Designing a minibinder against YciF

A lone phenylalanine stands out among the mostly polar and acidic residues of this helical site on the target, the YciF protein.

Target sequence: METTVKKNAKTRSKKPSGKTGKMENSEFHEFFVDELKDIYWAEKHLVKALPKMKKAATSPELASAFEKHTEETNNHIATLEQVFQLLDEKAQAKKCDAMEGLLKEADGVIEDTDAGTLIRDAGLILAAQKVEHYEIATYGTLIVFAQNMGHNDVAELLQFTLDNEKATDVVLTEIAESYVNEQATAE

Starting minibinder, 67 residues: NLEAEAKRYLKIIARDDLSNEEKIEIADEMLAILKRTAANTSDLKTQRIAFKYRRILVAIKSKLRNQ

Predicted structure:
Amino acid sequence: METTVKKNAKTRSKKPSGKTGKMENSEFHEFFVDELKDIYWAEKHLVKALPKMKKAATSPELASAFEKHTEETNNHIATLEQVFQLLDEKAQAKKCDAMEGLLKEADGVIEDTDAGTLIRDAGLILAAQKVEHYEIATYGTLIVFAQNMGHNDVAELLQFTLDNEKATDVVLTEIAESYVNEQATAE
Amino acid sequence: NLEAEAKRYLKIIARDDLSNEEKIEIADEMLAILKRTAANTSDLKTQRIAFKYRRILVAIKSKLRNQ
């Protein structure tokens, strides 16, 4: 009795041709979806934290940046929800330890500084840029994963968010550089 | 008006006399406009509209590529 043979030997060699852009259920697909659930948690918690950071900000420029980014983060959440739909996956948040830690640090800045001070604003900018760089790294990597899996529509959606996060980081840098000038003037 | 322009592009894409490739090109033209507008605006409503229509146009392109 030789080996049991499946009659589908000719179909076994078919590699996915990318015909739908939908991923088969695989270990890498599950890893990718878990990372999407992680950043989804991160965005949903960031959007809740940003109004508090706006309220705490001393500088009108910084408060405006946090207000703008609150709306941008709502756009990022809606974009991730479309990504889940394109992947035929449920939009579930999975706790992001990194963002939780970053948001705890932002809360610590508020707790440890006085309202109306420039030191509070400096601390808030530091916390916010750490958040932006975490998101830039995450979205940049997820875009490459999506491209490698043949999900170019997903990659295009995630690129919208990455571009927006990079622009926010530039704005925060510009505000931070103006603090240096203000401190120099005060001396 | 950005939303009116996006809706005009959607009407053109809905026409039966265009190939899928032509529809994708038109979608990409509007996506470029939406990207530039989002990058250059300080108006939150305009930014929300730009993100909304970017998502719609990507979904349309995905369907056109899949037949």
């Amino acid at each position: 009795m030789e080996t049991t043979v499946k009659k589908n030997a000719k179909t076994r060699s078919k590699k996915p041709s990318g015909k739908t852009g939908k991923m088969e259920n695989s270990e890498f697909h599950e890893f990718f979806v878990d990372e999407l659930k992680d950043i989804y948690w991160a965005e949903k918690h960031l959007v809740k934290a940003l109004p508090k950071m706006k309220k705490a900000a001393t500088s009108p420029e910084l408060a405006s940046a946090f207000e703008k980014h609150t709306e941008e983060t709502n756009n990022h959440i809606a974009t991730l929800e479309q990504v889940f739909q394109l992947l035929d996956e449920k939009a579930q948040a999975k706790k992001c330890d990194a963002m939780e830690g970053l948001l705890k640090e932002a809360d610590g800045v508020i707790e440890d500084t006085d309202a109306g001070t420039l030191i509070r604003d400096a601390g808030l900018i530091l916390a916010a840029q750490k958040v932006e760089h975490y998101e830039i790294a995450t979205y940049g990597t997820l875009i490459v994963f999506a491209q490698n899996m043949g999900h170019n529509d997903v990659a295009e959606l995630l690129q919208f968010t990455l571009d927006n996060e990079k622009a926010t980081d530039v704005v925060l840098t510009e505000i931070a550089e103006s603090y240096v000038n203000e401190q120099a003037t005060a001396e | 008006n950005l939303e009116a322009e996006a809706k005009r592009y959607l009407k053109i894409i809905a026409r039966d006399d265009l190939s899928n490739e032509e529809k994708i090109e038109i979608a990409d033209e509007m996506l470029a406009i939406l990207k530039r507008t989002a990058a250059n605006t300080s108006d939150l409503k305009t930014q929300r509209i730009a993100f909304k229509y970017r998502r719609i146009l990507v979904a349309i392109k995905s369907k056109l590529r899949n037949q």

That phenylalanine is the target's Phe160. Below, residues numbered 67 or higher belong to the target, and the rest to the binder. All structures and outcomes are computed predictions, with nothing measured in a lab. Each round mutates the running best and is compared with it, and its mutations carry forward only where stated.

1. Problem: What does Gln47→Val + Arg48→Ala do in the binder's third helix? Solution: The variant is predicted to bind worse. Gln47 rests against target Glu72 and Arg48 forms a salt bridge with Glu71, whereas the shorter replacements only graze the surface. Lost reach and polarity probably outweigh a new backbone hydrogen bond between binder Thr41 and target Lys68.

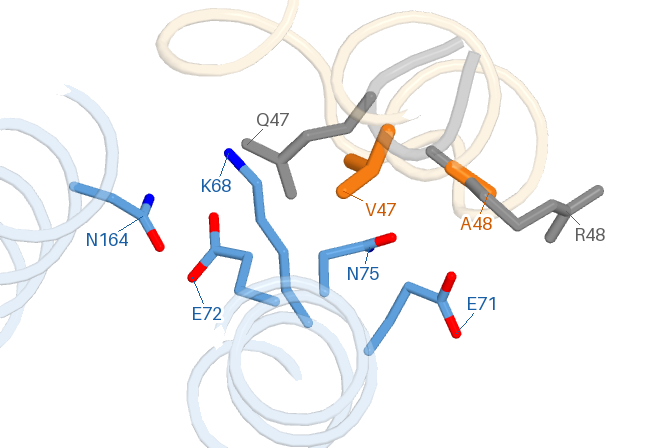
Gln47→Val + Arg48→Ala near target Lys68, Glu71, Glu72 and Asn75, with old side chains gray, new ones orange and target residues blue. These views use one predicted model apiece and draw its polar contacts as dashes; the text counts only contacts that most of the models share.

2. Problem: How does Leu44→Trp + Phe51→Ile + Asn66→Leu fare? Solution: It underperforms badly in silico. Beforehand, Leu44 lies against target Lys68, Phe51 nestles among Asn75, His76, Phe160 and Asn164, and Asn66 has no lasting contact. The mutant cannot be placed reliably, so blaming the lost ring is only a guess.

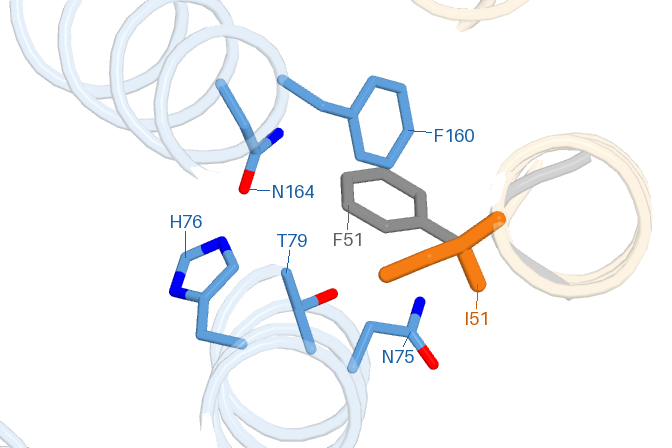
Phe51→Ile with target Asn75, His76, Phe160 and Asn164.

3. Problem: What follows from Leu44→Val + Arg55→Met? Solution: The pair is predicted to be deleterious. Val44 loses the packing against target Lys68. Met55 keeps arginine's contacts with Gln82 but gives up Ala78 and Thr79. Binder Gln47 and Phe51 also lose contacts, suggesting a looser fit along the helix.

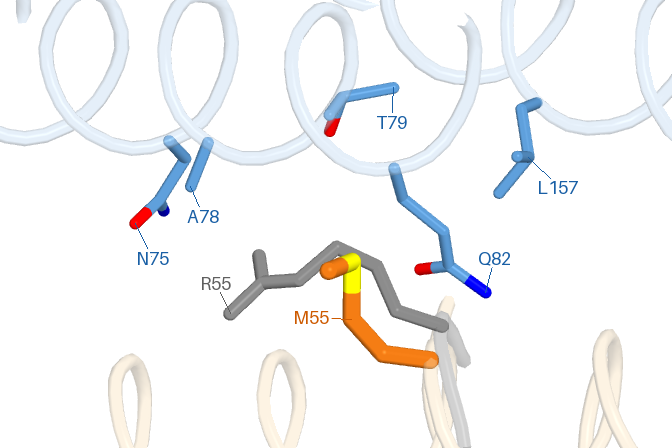
Arg55→Met beside target Ala78, Thr79 and Gln82.

4. Problem: What is the effect of Lys35→Arg + Arg55→Phe? Solution: This is a far poorer predicted binder, with no dependable bound arrangement. Lys35, in the second helix, originally pairs with target Asp163, while Arg55 stretches over Ala78, Thr79 and Gln82. A rigid, nonpolar ring may suit that partly polar patch poorly.

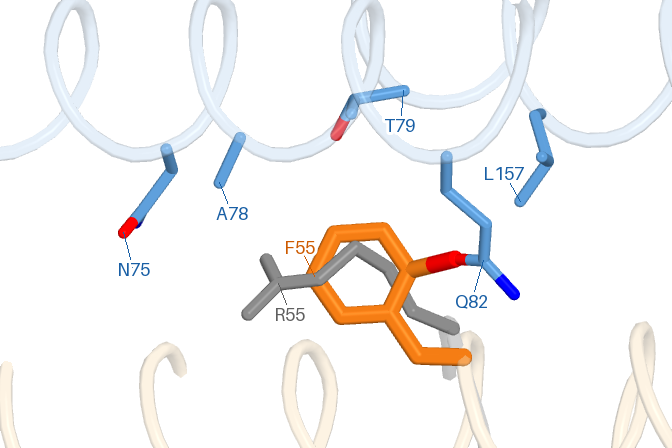
Arg55→Phe with target Ala78, Thr79 and Gln82.

5. Problem: How does Leu44→Ile + Lys61→Leu compare? Solution: It is predicted to bind much worse, and its position on the target is uncertain. Isoleucine reshapes the side chain beside target Lys68, while leucine removes the charge that pairs Lys61 with Glu156. The lost salt bridge seems the likelier cause.

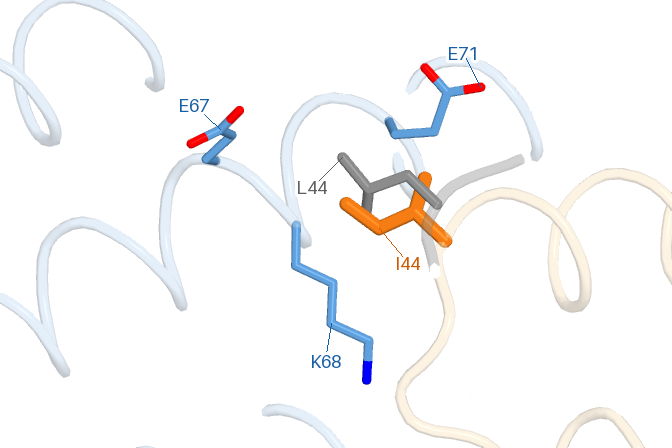
Leu44→Ile near target Glu67, Lys68 and Glu71.

6. Problem: What happens with Leu31→Ala + Phe51→Glu + Arg55→Val? Solution: The set is predicted to be strongly deleterious, and no trustworthy complex emerges. Leu31 only brushes target Glu156 and Phe160, but Phe51 and Arg55 pack centrally. Putting a charge at the former and shortening the latter plausibly undermines that core.

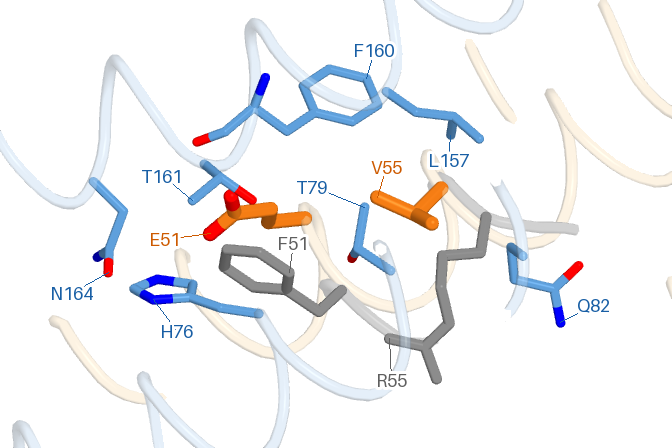
Phe51→Glu + Arg55→Val among target His76, Thr79, Gln82 and Phe160.

7. Problem: What comes of Leu44→Tyr + Phe51→Tyr? Solution: The design underperforms in silico. Tyr44 spreads beyond leucine's footprint to cover target Glu67, Lys68 and Glu71, hydrogen bonding to the Lys68 backbone. Tyr51 keeps phenylalanine's partners except Asn164. These mixed changes do not clearly explain the result.

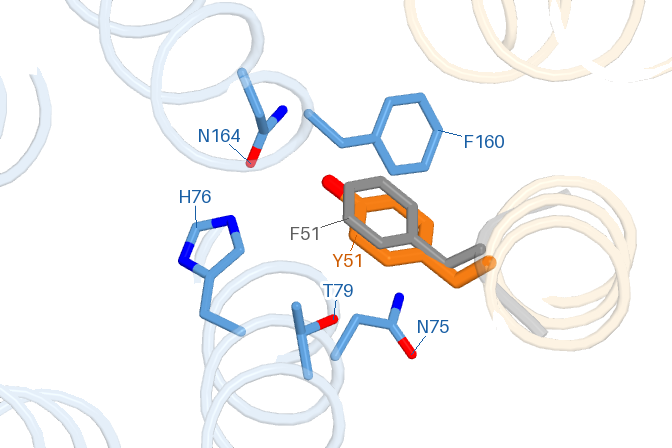
Phe51→Tyr beside target Asn75, His76, Phe160 and Asn164.

8. Problem: How does Gln47→Glu + Arg54→Gln fare? Solution: It is predicted to bind far better and becomes the running best. Glu47 still lies against target Glu72, despite their like charges, and adds a salt bridge to Lys68 and a hydrogen bond to Asn164. Gln54 rests on Phe160 as arginine does. The new bonds may explain the gain, though neither mutation is tested alone.

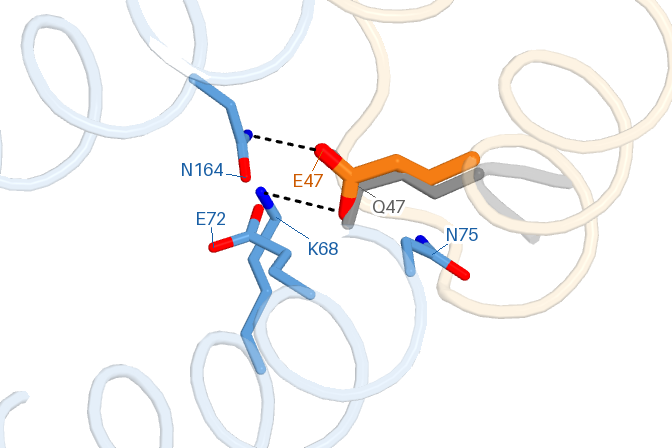
Gln47→Glu with target Lys68, Glu72 and Asn164.

9. Problem: What does Leu44→Ile + Ala59→Gly + Ser62→His do? Solution: The trio is predicted to be beneficial and carries forward. His62 keeps serine's hydrogen bond to target Asp153 and also reaches Leu86, which may help. Position 44 still meets Lys68 and Glu71, and position 59 still skims Gln82. Elsewhere, binder Arg48 gains a salt bridge to Glu71 and Arg55 a hydrogen bond to Asn75, while Glu47 loses its bond to Asn164 and Phe51 its packing against His76 and Phe160.

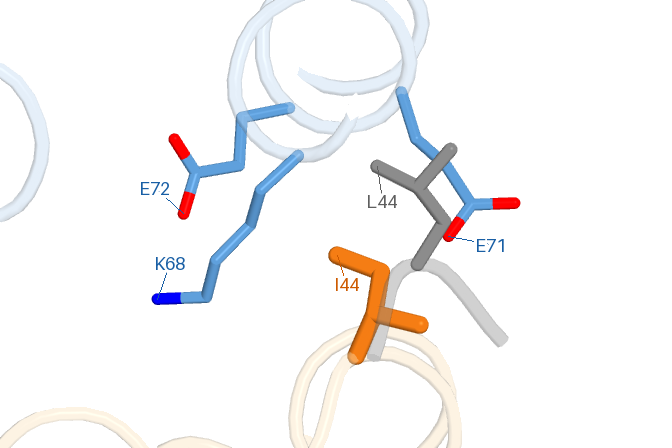
Leu44→Ile beside target Lys68, Glu71 and Glu72.

10. Problem: What results from Leu31→Asn + Gln54→Met + Arg55→His? Solution: The combination is predicted to be neutral, so the running best stands. Asn31 turns a glancing contact with target Glu156 into a hydrogen bond, Met54 touches Leu157 as well as Phe160, and His55 hydrogen bonds to Thr79 instead of Asn75. Binder Val58 loses Asp153 and Phe160, so gains and losses may cancel.

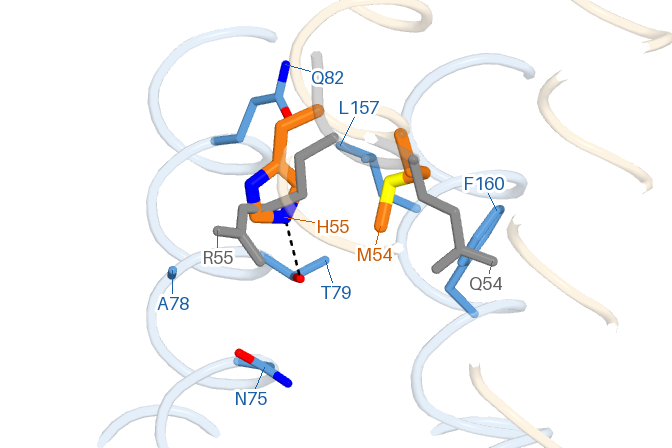
Gln54→Met + Arg55→His near target Thr79, Gln82, Leu157 and Phe160.

11. Problem: How does Leu31→Ile + Arg48→Asn compare? Solution: It outperforms the running best in silico and replaces it. Ile31 settles against target Phe160, which leucine only grazes, and Asn48 trades the Glu71 salt bridge for a hydrogen bond to Asn75. Binder Lys35 also reaches Phe160, and Glu47 regains its bond to Asn164. Fuller coverage of the ring and these polar bonds may both contribute.

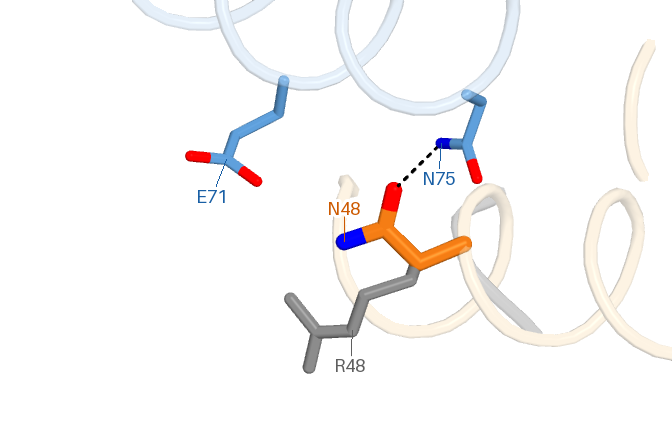
Arg48→Asn with target Glu71 and Asn75.

12. Problem: What is the effect of Phe51→Ile + Arg55→Tyr + Lys61→Arg? Solution: A much poorer predicted binder results, without a credible docked structure. In the running best, Phe51 contacts target Asn75 and Asn164, Arg55 spans Asn75 to Gln82, and Lys61 pairs with Glu156. Reshaping all three may be too disruptive, even with the charge at 61 preserved.

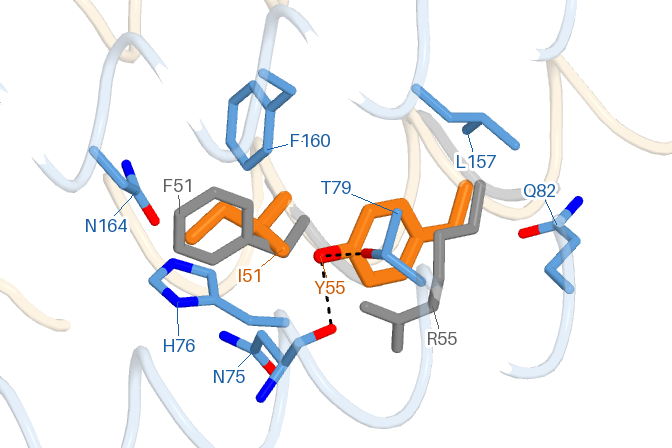
Phe51→Ile + Arg55→Tyr among target Asn75, Thr79, Gln82 and Asn164.

13. Problem: What happens with Asp28→Gly + Arg55→Lys? Solution: The variant is predicted to bind worse. Gly28 removes a negative charge near target Glu156, but Lys55 lacks arginine's hydrogen bond to Asn75 and its packing against Thr79. Binder Ile31 and Val58 also slip off Phe160. Either lysine's smaller head group or glycine's tendency to loosen helices could be responsible.

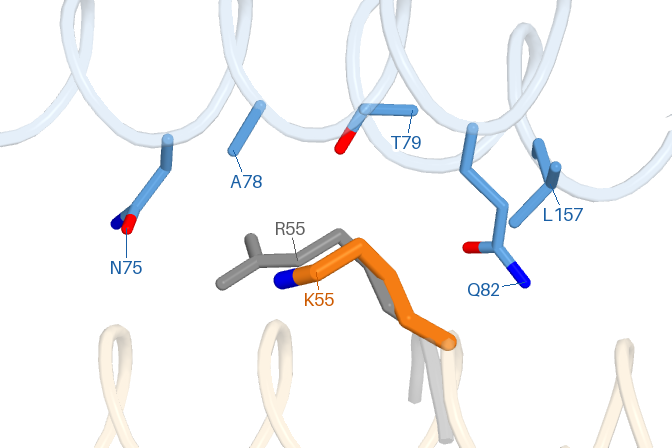
Arg55→Lys beside target Asn75, Ala78, Thr79 and Gln82.

14. Problem: What follows from Ile44→Tyr + Glu47→Tyr? Solution: In silico, the pair underperforms by a wide margin. Tyr44 keeps target Glu71 but leaves Lys68. Tyr47 retains the hydrogen bond to Asn164 but cannot form the Lys68 salt bridge, and binder Phe51 loses Asn164. Letting go of Lys68 is a plausible cause.

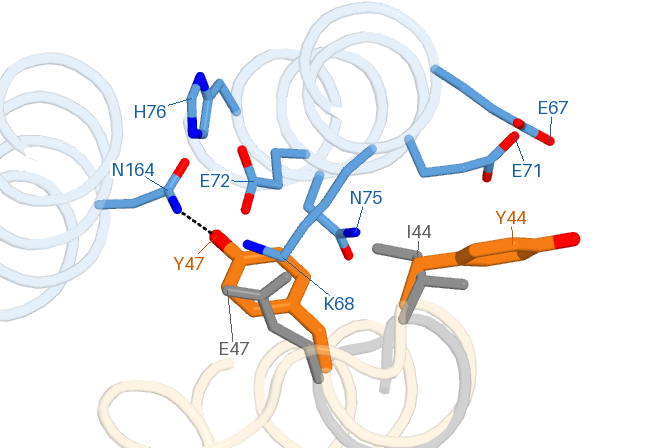
Ile44→Tyr + Glu47→Tyr near target Lys68, Glu71, Glu72 and Asn164.

15. Problem: What does Asp28→Asn + Ser42→Val do? Solution: It is predicted to bind about as well as the running best, which stays. Asn28 removes the like charge near target Glu156 without gaining a stable contact, and loop position 42 only brushes Lys68 either way. That repulsion therefore seems to matter little.

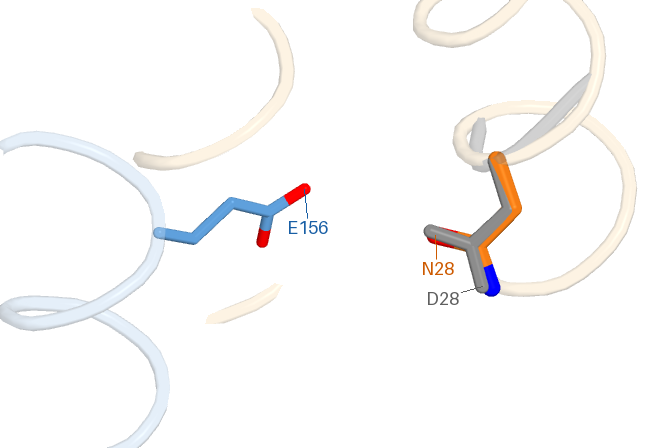
Asp28→Asn with target Glu156.

The overall best comes from round 11 and is predicted to bind far better than the start, with a confidently modelled interface. It carries Leu31→Ile + Leu44→Ile + Gln47→Glu + Arg48→Asn + Arg54→Gln + Ala59→Gly + Ser62→His.

Final sequence: NLEAEAKRYLKIIARDDLSNEEKIEIADEMIAILKRTAANTSDIKTENIAFKYQRILVGIKHKLRNQ

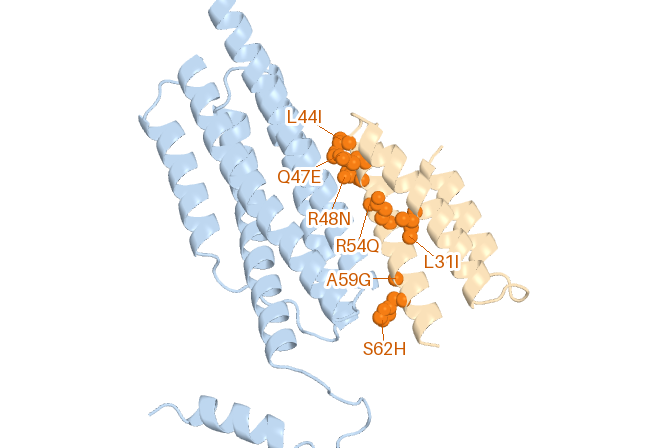
The whole final complex, with the target pale blue, the binder pale orange and side chains that differ from the start as orange spheres.

Because every round combines mutations, preferences at single positions are inferences. The predictions favor a third helix held at both ends. At one end, aliphatic Ile44 and acidic Glu47 engage target Lys68, while polar Asn48 bonds to Asn75. At the other, basic Lys61 pairs with target Glu156, and His62 meets Asp153 and Leu86. Between them, the favored side chains are a phenyl ring at 51 and, at 55, one that both packs and hydrogen bonds, such as arginine or possibly histidine. Target Phe160 is covered by binder Ile31, Lys35, Gln54 and Val58.

The predictions argue against replacing Phe51 or Lys61, against valine or aromatic rings at 44 and 47, and against nonpolar residues, tyrosine or lysine at 55. They also caution against judging by added contacts alone, or assuming that a side chain of the same charge will do the same job.